The target was a SpoIIAA-like protein from Pontibacter.

Target sequence: MMLTSTPSENLQQVYLLSNDFVEIIHDALHATLLVRWLRPVQSHEYRLGIEETGRVLLKLGLEKLLVNNQRMGVLTMDDQGWLAAISIRMISQSNLKQLAIISSTDFFQQHTNEKLDSRVKEQTPFFDTQYFLMEREGMEWLKGC

Starting minibinder sequence: SHSRAEARAALEEAGRLLQELLDHTRRIGEDYLADMAQVGLAEVRKALRDPSAAAVRRIARNVRRYIRKQFPPSDPVIRRVLPRVRRLVRAFN

The two are predicted to dock like this:
Amino acid sequence: MMLTSTPSENLQQVYLLSNDFVEIIHDALHATLLVRWLRPVQSHEYRLGIEETGRVLLKLGLEKLLVNNQRMGVLTMDDQGWLAAISIRMISQSNLKQLAIISSTDFFQQHTNEKLDSRVKEQTPFFDTQYFLMEREGMEWLKGC
Amino acid sequence: SHSRAEARAALEEAGRLLQELLDHTRRIGEDYLADMAQVGLAEVRKALRDPSAAAVRRIARNVRRYIRKQFPPSDPVIRRVLPRVRRLVRAFN
């Protein structure tokens, strides 16, 4: 059976963090940071993953971020407030230009993502956010720029 | 399989459940949760334009997740509302 991706593409992906709740991957071929939540997370798990994402985004100076929230569930109000605050600080120091968010079909999660994005954008340099249901679609959008 | 009339009735019940949640969240001063209840009500109104079993399943499952994530199980309003949401989930599973 043939693989669906080329070997060189797979060799350009480095797992920077991989545990039972999150994968953080540097896709060097596409100069993209990928964050994939693997299950619903508790507050401390979410905050650990977001802090590491921000640290890597700044360290590597990447302009493209994909966050796969399909399996993450819905954040508490406290975590949303915390996320907004840390995002404003980190994004303002970063080179971020494009954010692809892979959403679940949960309309509460979708609404939360949109509200948080709007709150963050009020206090940061411009970056473009687009929403997708599938990771492949988000990567395609990031590549076309 | 479910008829349009059955789906409509289920959506109307979901709307009543969400209205109870909206009233409750406003009463206890939880503005964010009230905003989410309003999002749910808007989804019900949209679904009522063309009722379907799929719309009921989506809304009922989303509302159950919202309730379970955002409210303590000891909340008296939740004790009344959650069983009704669970019935919708089971009926349209």

All structures and mutation effects were computed, and none was measured experimentally.

## Candidate 1: G40I

When introduced into this binder, G40I was predicted to impair binding severely. Gly40, in binder helix 2, had only grazed target Phe107 and Phe108, and with isoleucine there was no reliable model of the complex. The branched side chain probably had no room beside those rings. Gly40 stayed.

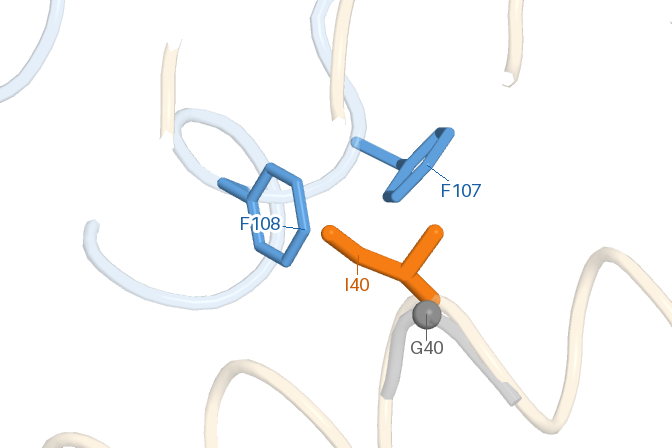
G40I laid onto the earlier design's pose near target Phe107 and Phe108, with the old side chain gray, the new one orange and target residues blue. Dashes in these pictures mark polar contacts in a single prediction; the text counts only contacts that most of the models share.

## Candidate 2: R68E

For R68E, the predicted call was little change in binding. Neither arginine nor glutamate at this helix 3 position kept a consistent contact with the target, which may explain why the charge reversal was tolerated. Binder Val63 picked up a contact with target Phe108, but the mutation was not kept.

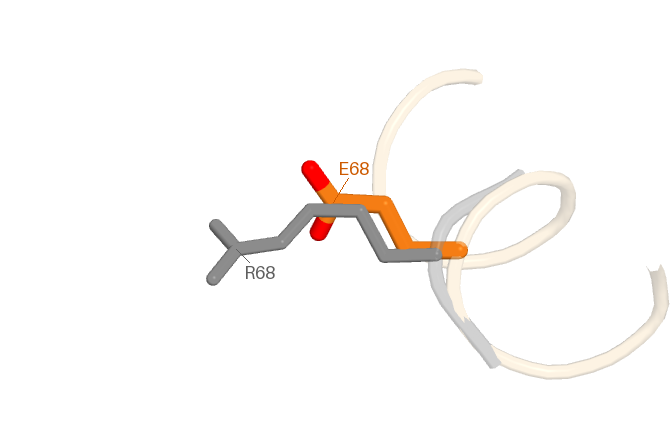
R68E, with no target residue near enough to be drawn.

## Candidate 3: E43S

When E43S was modeled, the complex was strongly destabilized. Glu43 in binder helix 2 had rested against target Phe107, and the serine variant could not be placed with confidence. Glutamate's methylene groups can cover part of an aromatic ring, and serine was probably too short to do so. Glu43 stayed.

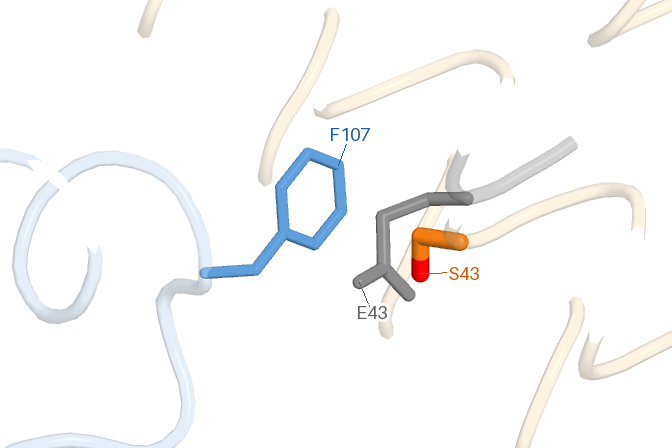
E43S beside target Phe107.

## Candidate 4: V39Y

The V39Y change hurt predicted binding. Val39 in binder helix 2 had touched target His111, while tyrosine reached both His111 and Phe107. The added contact did not explain the loss, though the bulky ring may have fitted awkwardly. The starting sequence remained the best design so far.

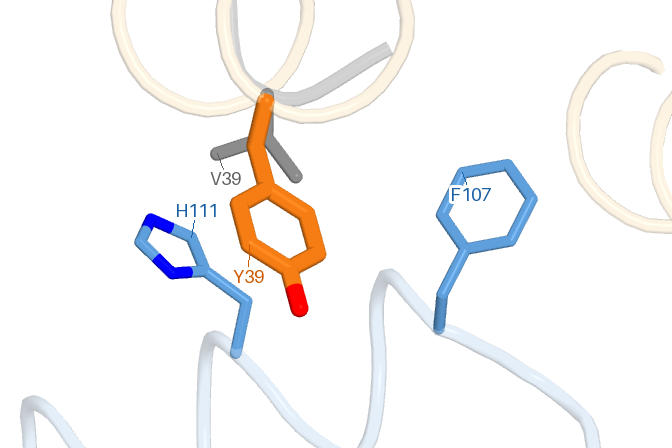
V39Y with target Phe107 and His111.

## Candidate 5: N62Q

Introducing N62Q had essentially no effect on predicted binding. Asn62 in binder helix 3 lay against target Asp106, Phe107 and Phe108 and hydrogen-bonded to the Phe107 backbone. Glutamine preserved all this and added a bond to the target Thr105 backbone, while binder Arg58 lost its own bond there. Binder Leu33, Met36 and Val63 gained contacts with target Met77, His111 and Phe108, respectively. The changes apparently balanced out, and Asn62 stayed.

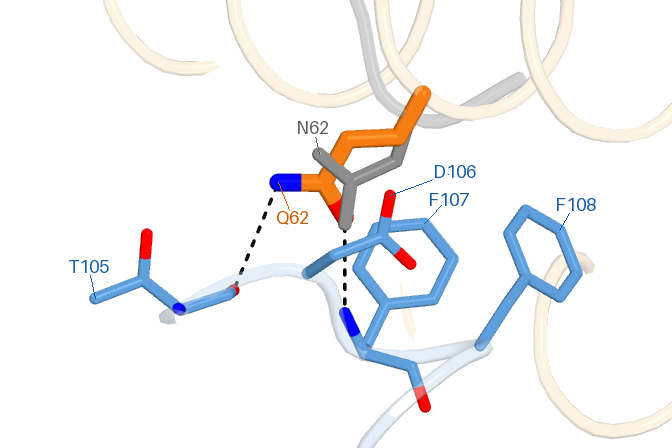
N62Q with target Thr105, Asp106, Phe107 and Phe108.

## Candidate 6: Y32W

The prediction for Y32W was enhanced binding. Tyr32 in binder helix 2 had contacted target Met77 and Gln80 and hydrogen-bonded to Gln80 and Thr112. Tryptophan kept the packing without the hydrogen bonds, suggesting that its broader ring covered this patch well enough to outweigh them. This candidate became the best design so far.

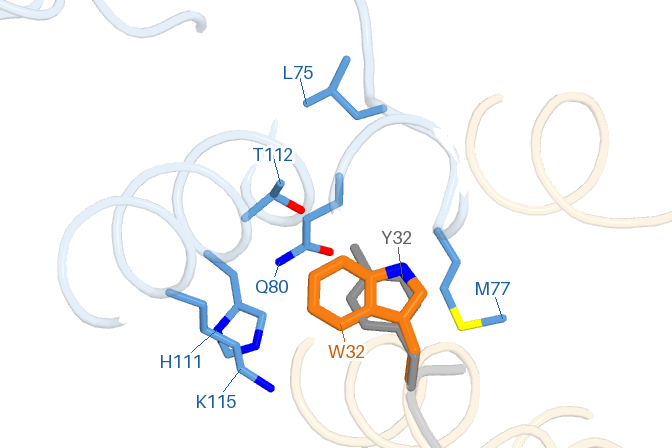
Y32W among target Leu75, Met77, Gln80, His111, Thr112 and Lys115.

## Candidate 7: M36V

With M36V added to the Y32W design, the modeled complex was greatly destabilized. Both methionine and valine at this helix 2 position touched target Phe108, so the contacts did not account for the drop. Valine branches close to the backbone, which may have suited the helix or the local fit poorly. The mutation was dropped.

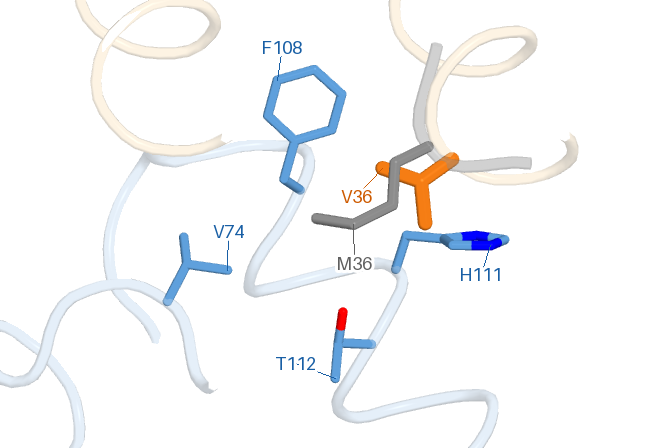
M36V with target Val74, Phe108, His111 and Thr112.

## Candidate 8: K69E

The K69E change was predicted to hurt binding badly. Lys69 in binder helix 3 had lain along target Val74 and Thr76 and hydrogen-bonded to the Val41 backbone. Glutamate only brushed Val74, and binder Gln70 lost its bond to the target Leu75 backbone. These target loops seemed to need lysine's reach and its ability to donate a hydrogen bond. Lys69 stayed.

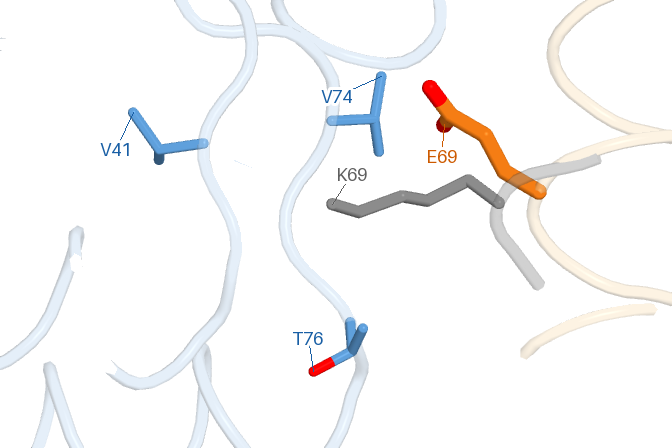
K69E with target Val41, Val74 and Thr76.

## Candidate 9: N62I

Placed in the best design so far, N62I left predicted binding about the same. Isoleucine still met target Asp106, Phe107 and Phe108 but could not form asparagine's hydrogen bond to the Phe107 backbone. Binder Val39 gained a contact with Phe107. Nonpolar packing apparently made up for the missing bond, but the mutation was not carried forward.

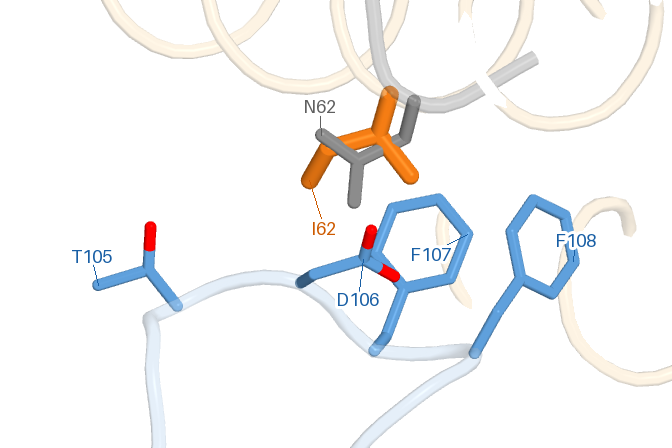
N62I with target Thr105, Asp106, Phe107 and Phe108.

## Candidate 10: D35W

For D35W, the predicted call was sharply reduced binding. Asp35 in binder helix 2 had formed a hydrogen bond with target His111 and a salt bridge with Lys115. The tryptophan variant gave no trustworthy bound structure, plausibly because a large neutral ring could not replace those carboxylate interactions. Asp35 stayed.

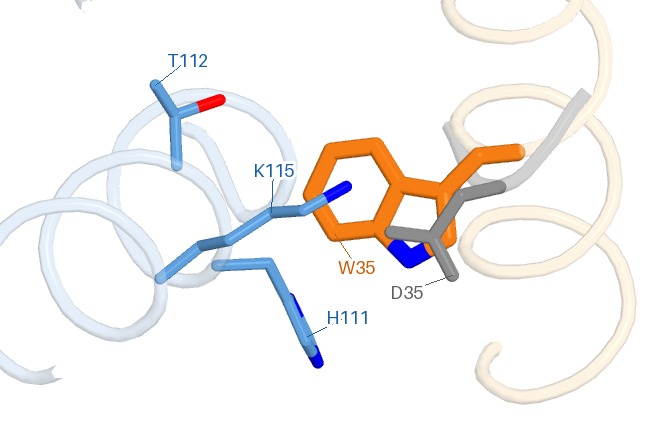
D35W with target His111, Thr112 and Lys115.

## Candidate 11: Y66F

When Y66F was modeled, the complex was stabilized. This ring in binder helix 3 sat against target Phe108 before and after, while binder Met36 gained a contact with target His111 and binder Val63 with Phe108. Removing the hydroxyl, which is costly to bury without a partner, may have let the surfaces settle closer. Y66F joined Y32W in the best design so far.

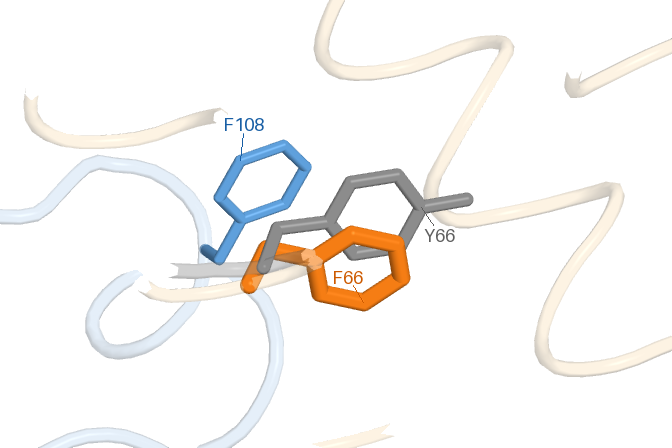
Y66F beside target Phe108.

## Candidate 12: N62F

The N62F change greatly hurt predicted binding. Binder Asn62 had nestled against target Asp106, Phe107 and Phe108, close enough to bond to the backbone, whereas phenylalanine left the binder without a dependable placement. The rigid ring was probably too large for a space that had accepted glutamine and isoleucine. It was not kept.

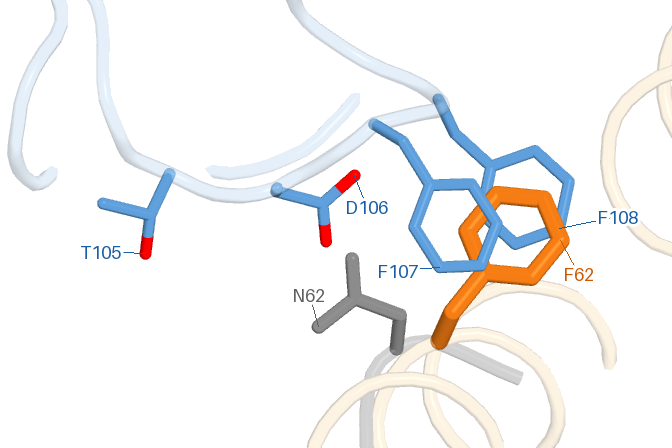
N62F laid onto the earlier design's pose, with target Thr105, Asp106, Phe107 and Phe108.

## Candidate 13: N62S

Once introduced, N62S impaired predicted binding. Serine still touched target Phe107 and Phe108 but lost asparagine's contact with Asp106 and its hydrogen bond to the Phe107 backbone. Since isoleucine had managed without that bond, the likelier problem was that serine filled too little space to compensate. Asn62 stayed.

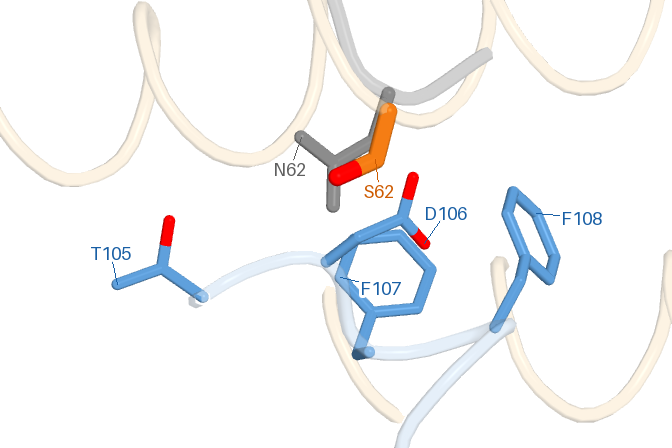
N62S with target Thr105, Asp106, Phe107 and Phe108.

## Candidate 14: I59Q

The prediction for I59Q was much weaker binding. Ile59 in binder helix 3 had leaned on target Phe107, and no convincing complex emerged with glutamine. A polar amide was probably a poor substitute for hydrocarbon against that ring. Ile59 was retained.

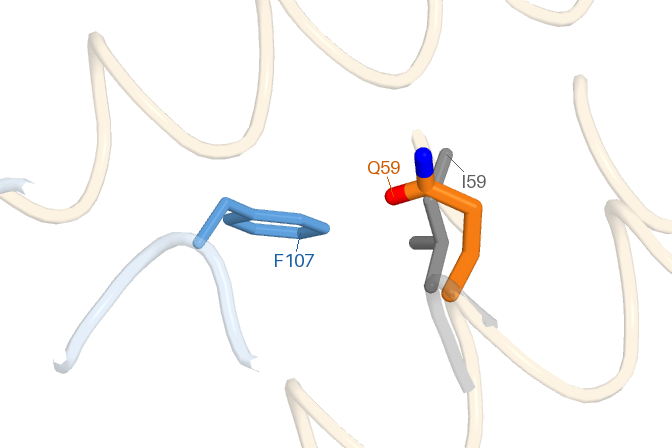
I59Q beside target Phe107.

## Candidate 15: N62G

With N62G, the modeled complex was destabilized. Glycine made only glancing contact with target Asp106 and Phe108, and asparagine's packing and hydrogen bond at Phe107 were gone. As with serine, the site was probably underfilled, and glycine may also have loosened binder helix 3. The mutation was dropped.

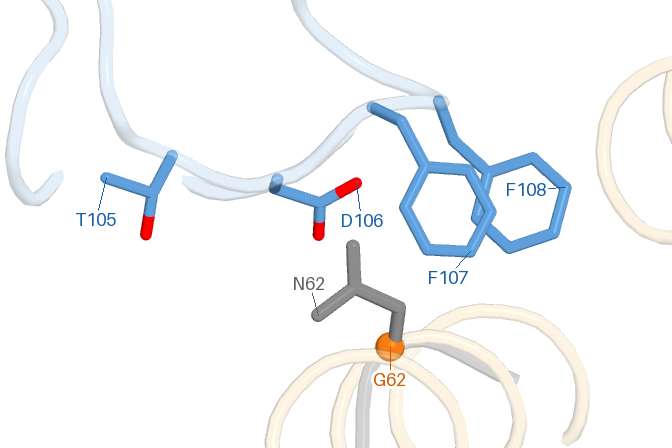
N62G with target Thr105, Asp106, Phe107 and Phe108.

## Candidate 16: D35V

The D35V change was predicted to hurt binding severely. Binder Asp35 had paired with target His111 and Lys115, but the valine variant had no well-defined bound position. Small and large nonpolar replacements had now fared alike, pointing to the lost charge and hydrogen bond more than to size. Asp35 stayed.

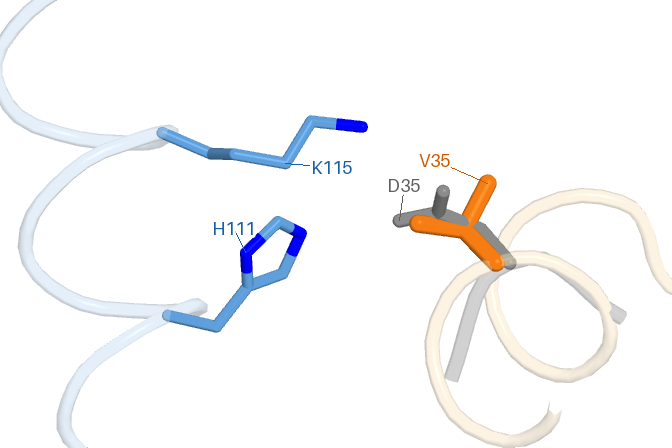
D35V laid onto the earlier design's pose, with target His111 and Lys115.

## Candidate 17: M36D

When introduced alongside Y32W and Y66F, M36D improved predicted binding. Met36 in binder helix 2 had contacted target Phe108, His111 and Thr112. Of these, aspartate kept only Phe108, but it formed a salt bridge with target Lys115. Binder Trp32 traded its packing against target Gln80 for contacts with Lys115 and Leu116, and its backbone hydrogen-bonded to Lys115. These new interactions, which the valine variant had not made, probably outweighed the lost packing. M36D was kept.

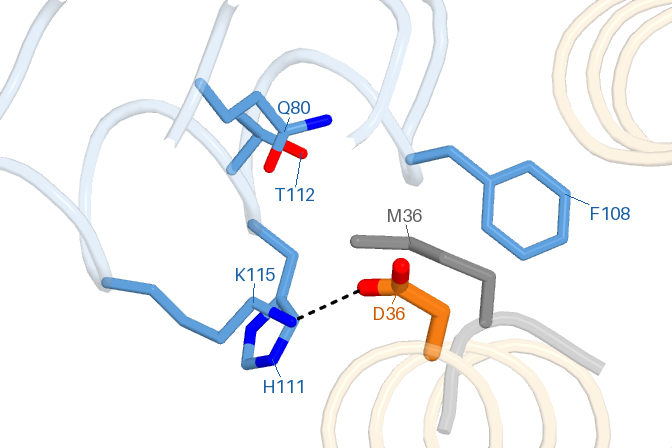
M36D with target Gln80, Phe108, His111, Thr112 and Lys115.

## Final design

The best design overall carried Y32W, M36D and Y66F. It was predicted to bind far better than the start, with a confidently modeled interface.

Final sequence: SHSRAEARAALEEAGRLLQELLDHTRRIGEDWLADDAQVGLAEVRKALRDPSAAAVRRIARNVRRFIRKQFPPSDPVIRRVLPRVRRLVRAFN

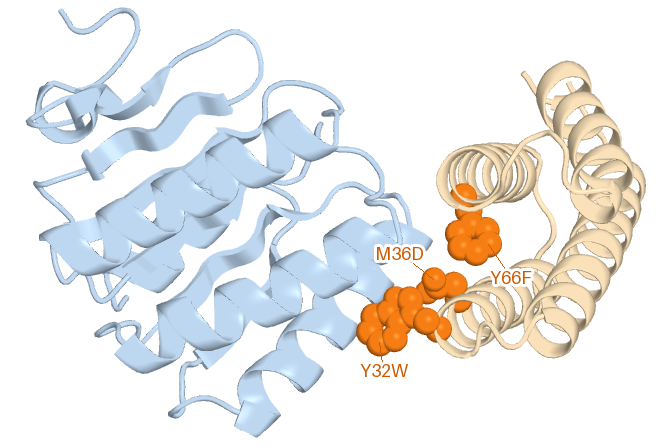
The whole final complex, with the target pale blue, the binder pale orange and the side chains changed by Y32W, M36D and Y66F as orange spheres.

## What the predictions favored

The predictions favored a close fit of binder helices 2 and 3 around target Phe107 and Phe108. Binder Glu43 and Ile59 supplied carbon surface against Phe107, while Val63 and Phe66 met Phe108, where phenylalanine did better than tyrosine. Binder position 62 called for a medium-sized side chain, with asparagine, glutamine and isoleucine performing about equally.

Near target His111 and Lys115, the preference was for acidic side chains, with binder Asp35 and Asp36 both pairing with the lysine. A broad aromatic suited binder position 32, where tryptophan finally lay against target Met77, Lys115, Leu116 and Arg119 and hydrogen-bonded to Gln80. Along target Val74 to Met77, binder Lys69 provided a long side chain and Gln70 bonded to the backbone, although Gln70, like Val63, was never varied.

On the binder, the predictions disfavored added bulk at Gly40 and Val39, a ring or a very small residue at 62, nonpolar replacements for Asp35, and valine at 36. They also argued against shortening Glu43, making Ile59 polar, or reversing the charge of Lys69.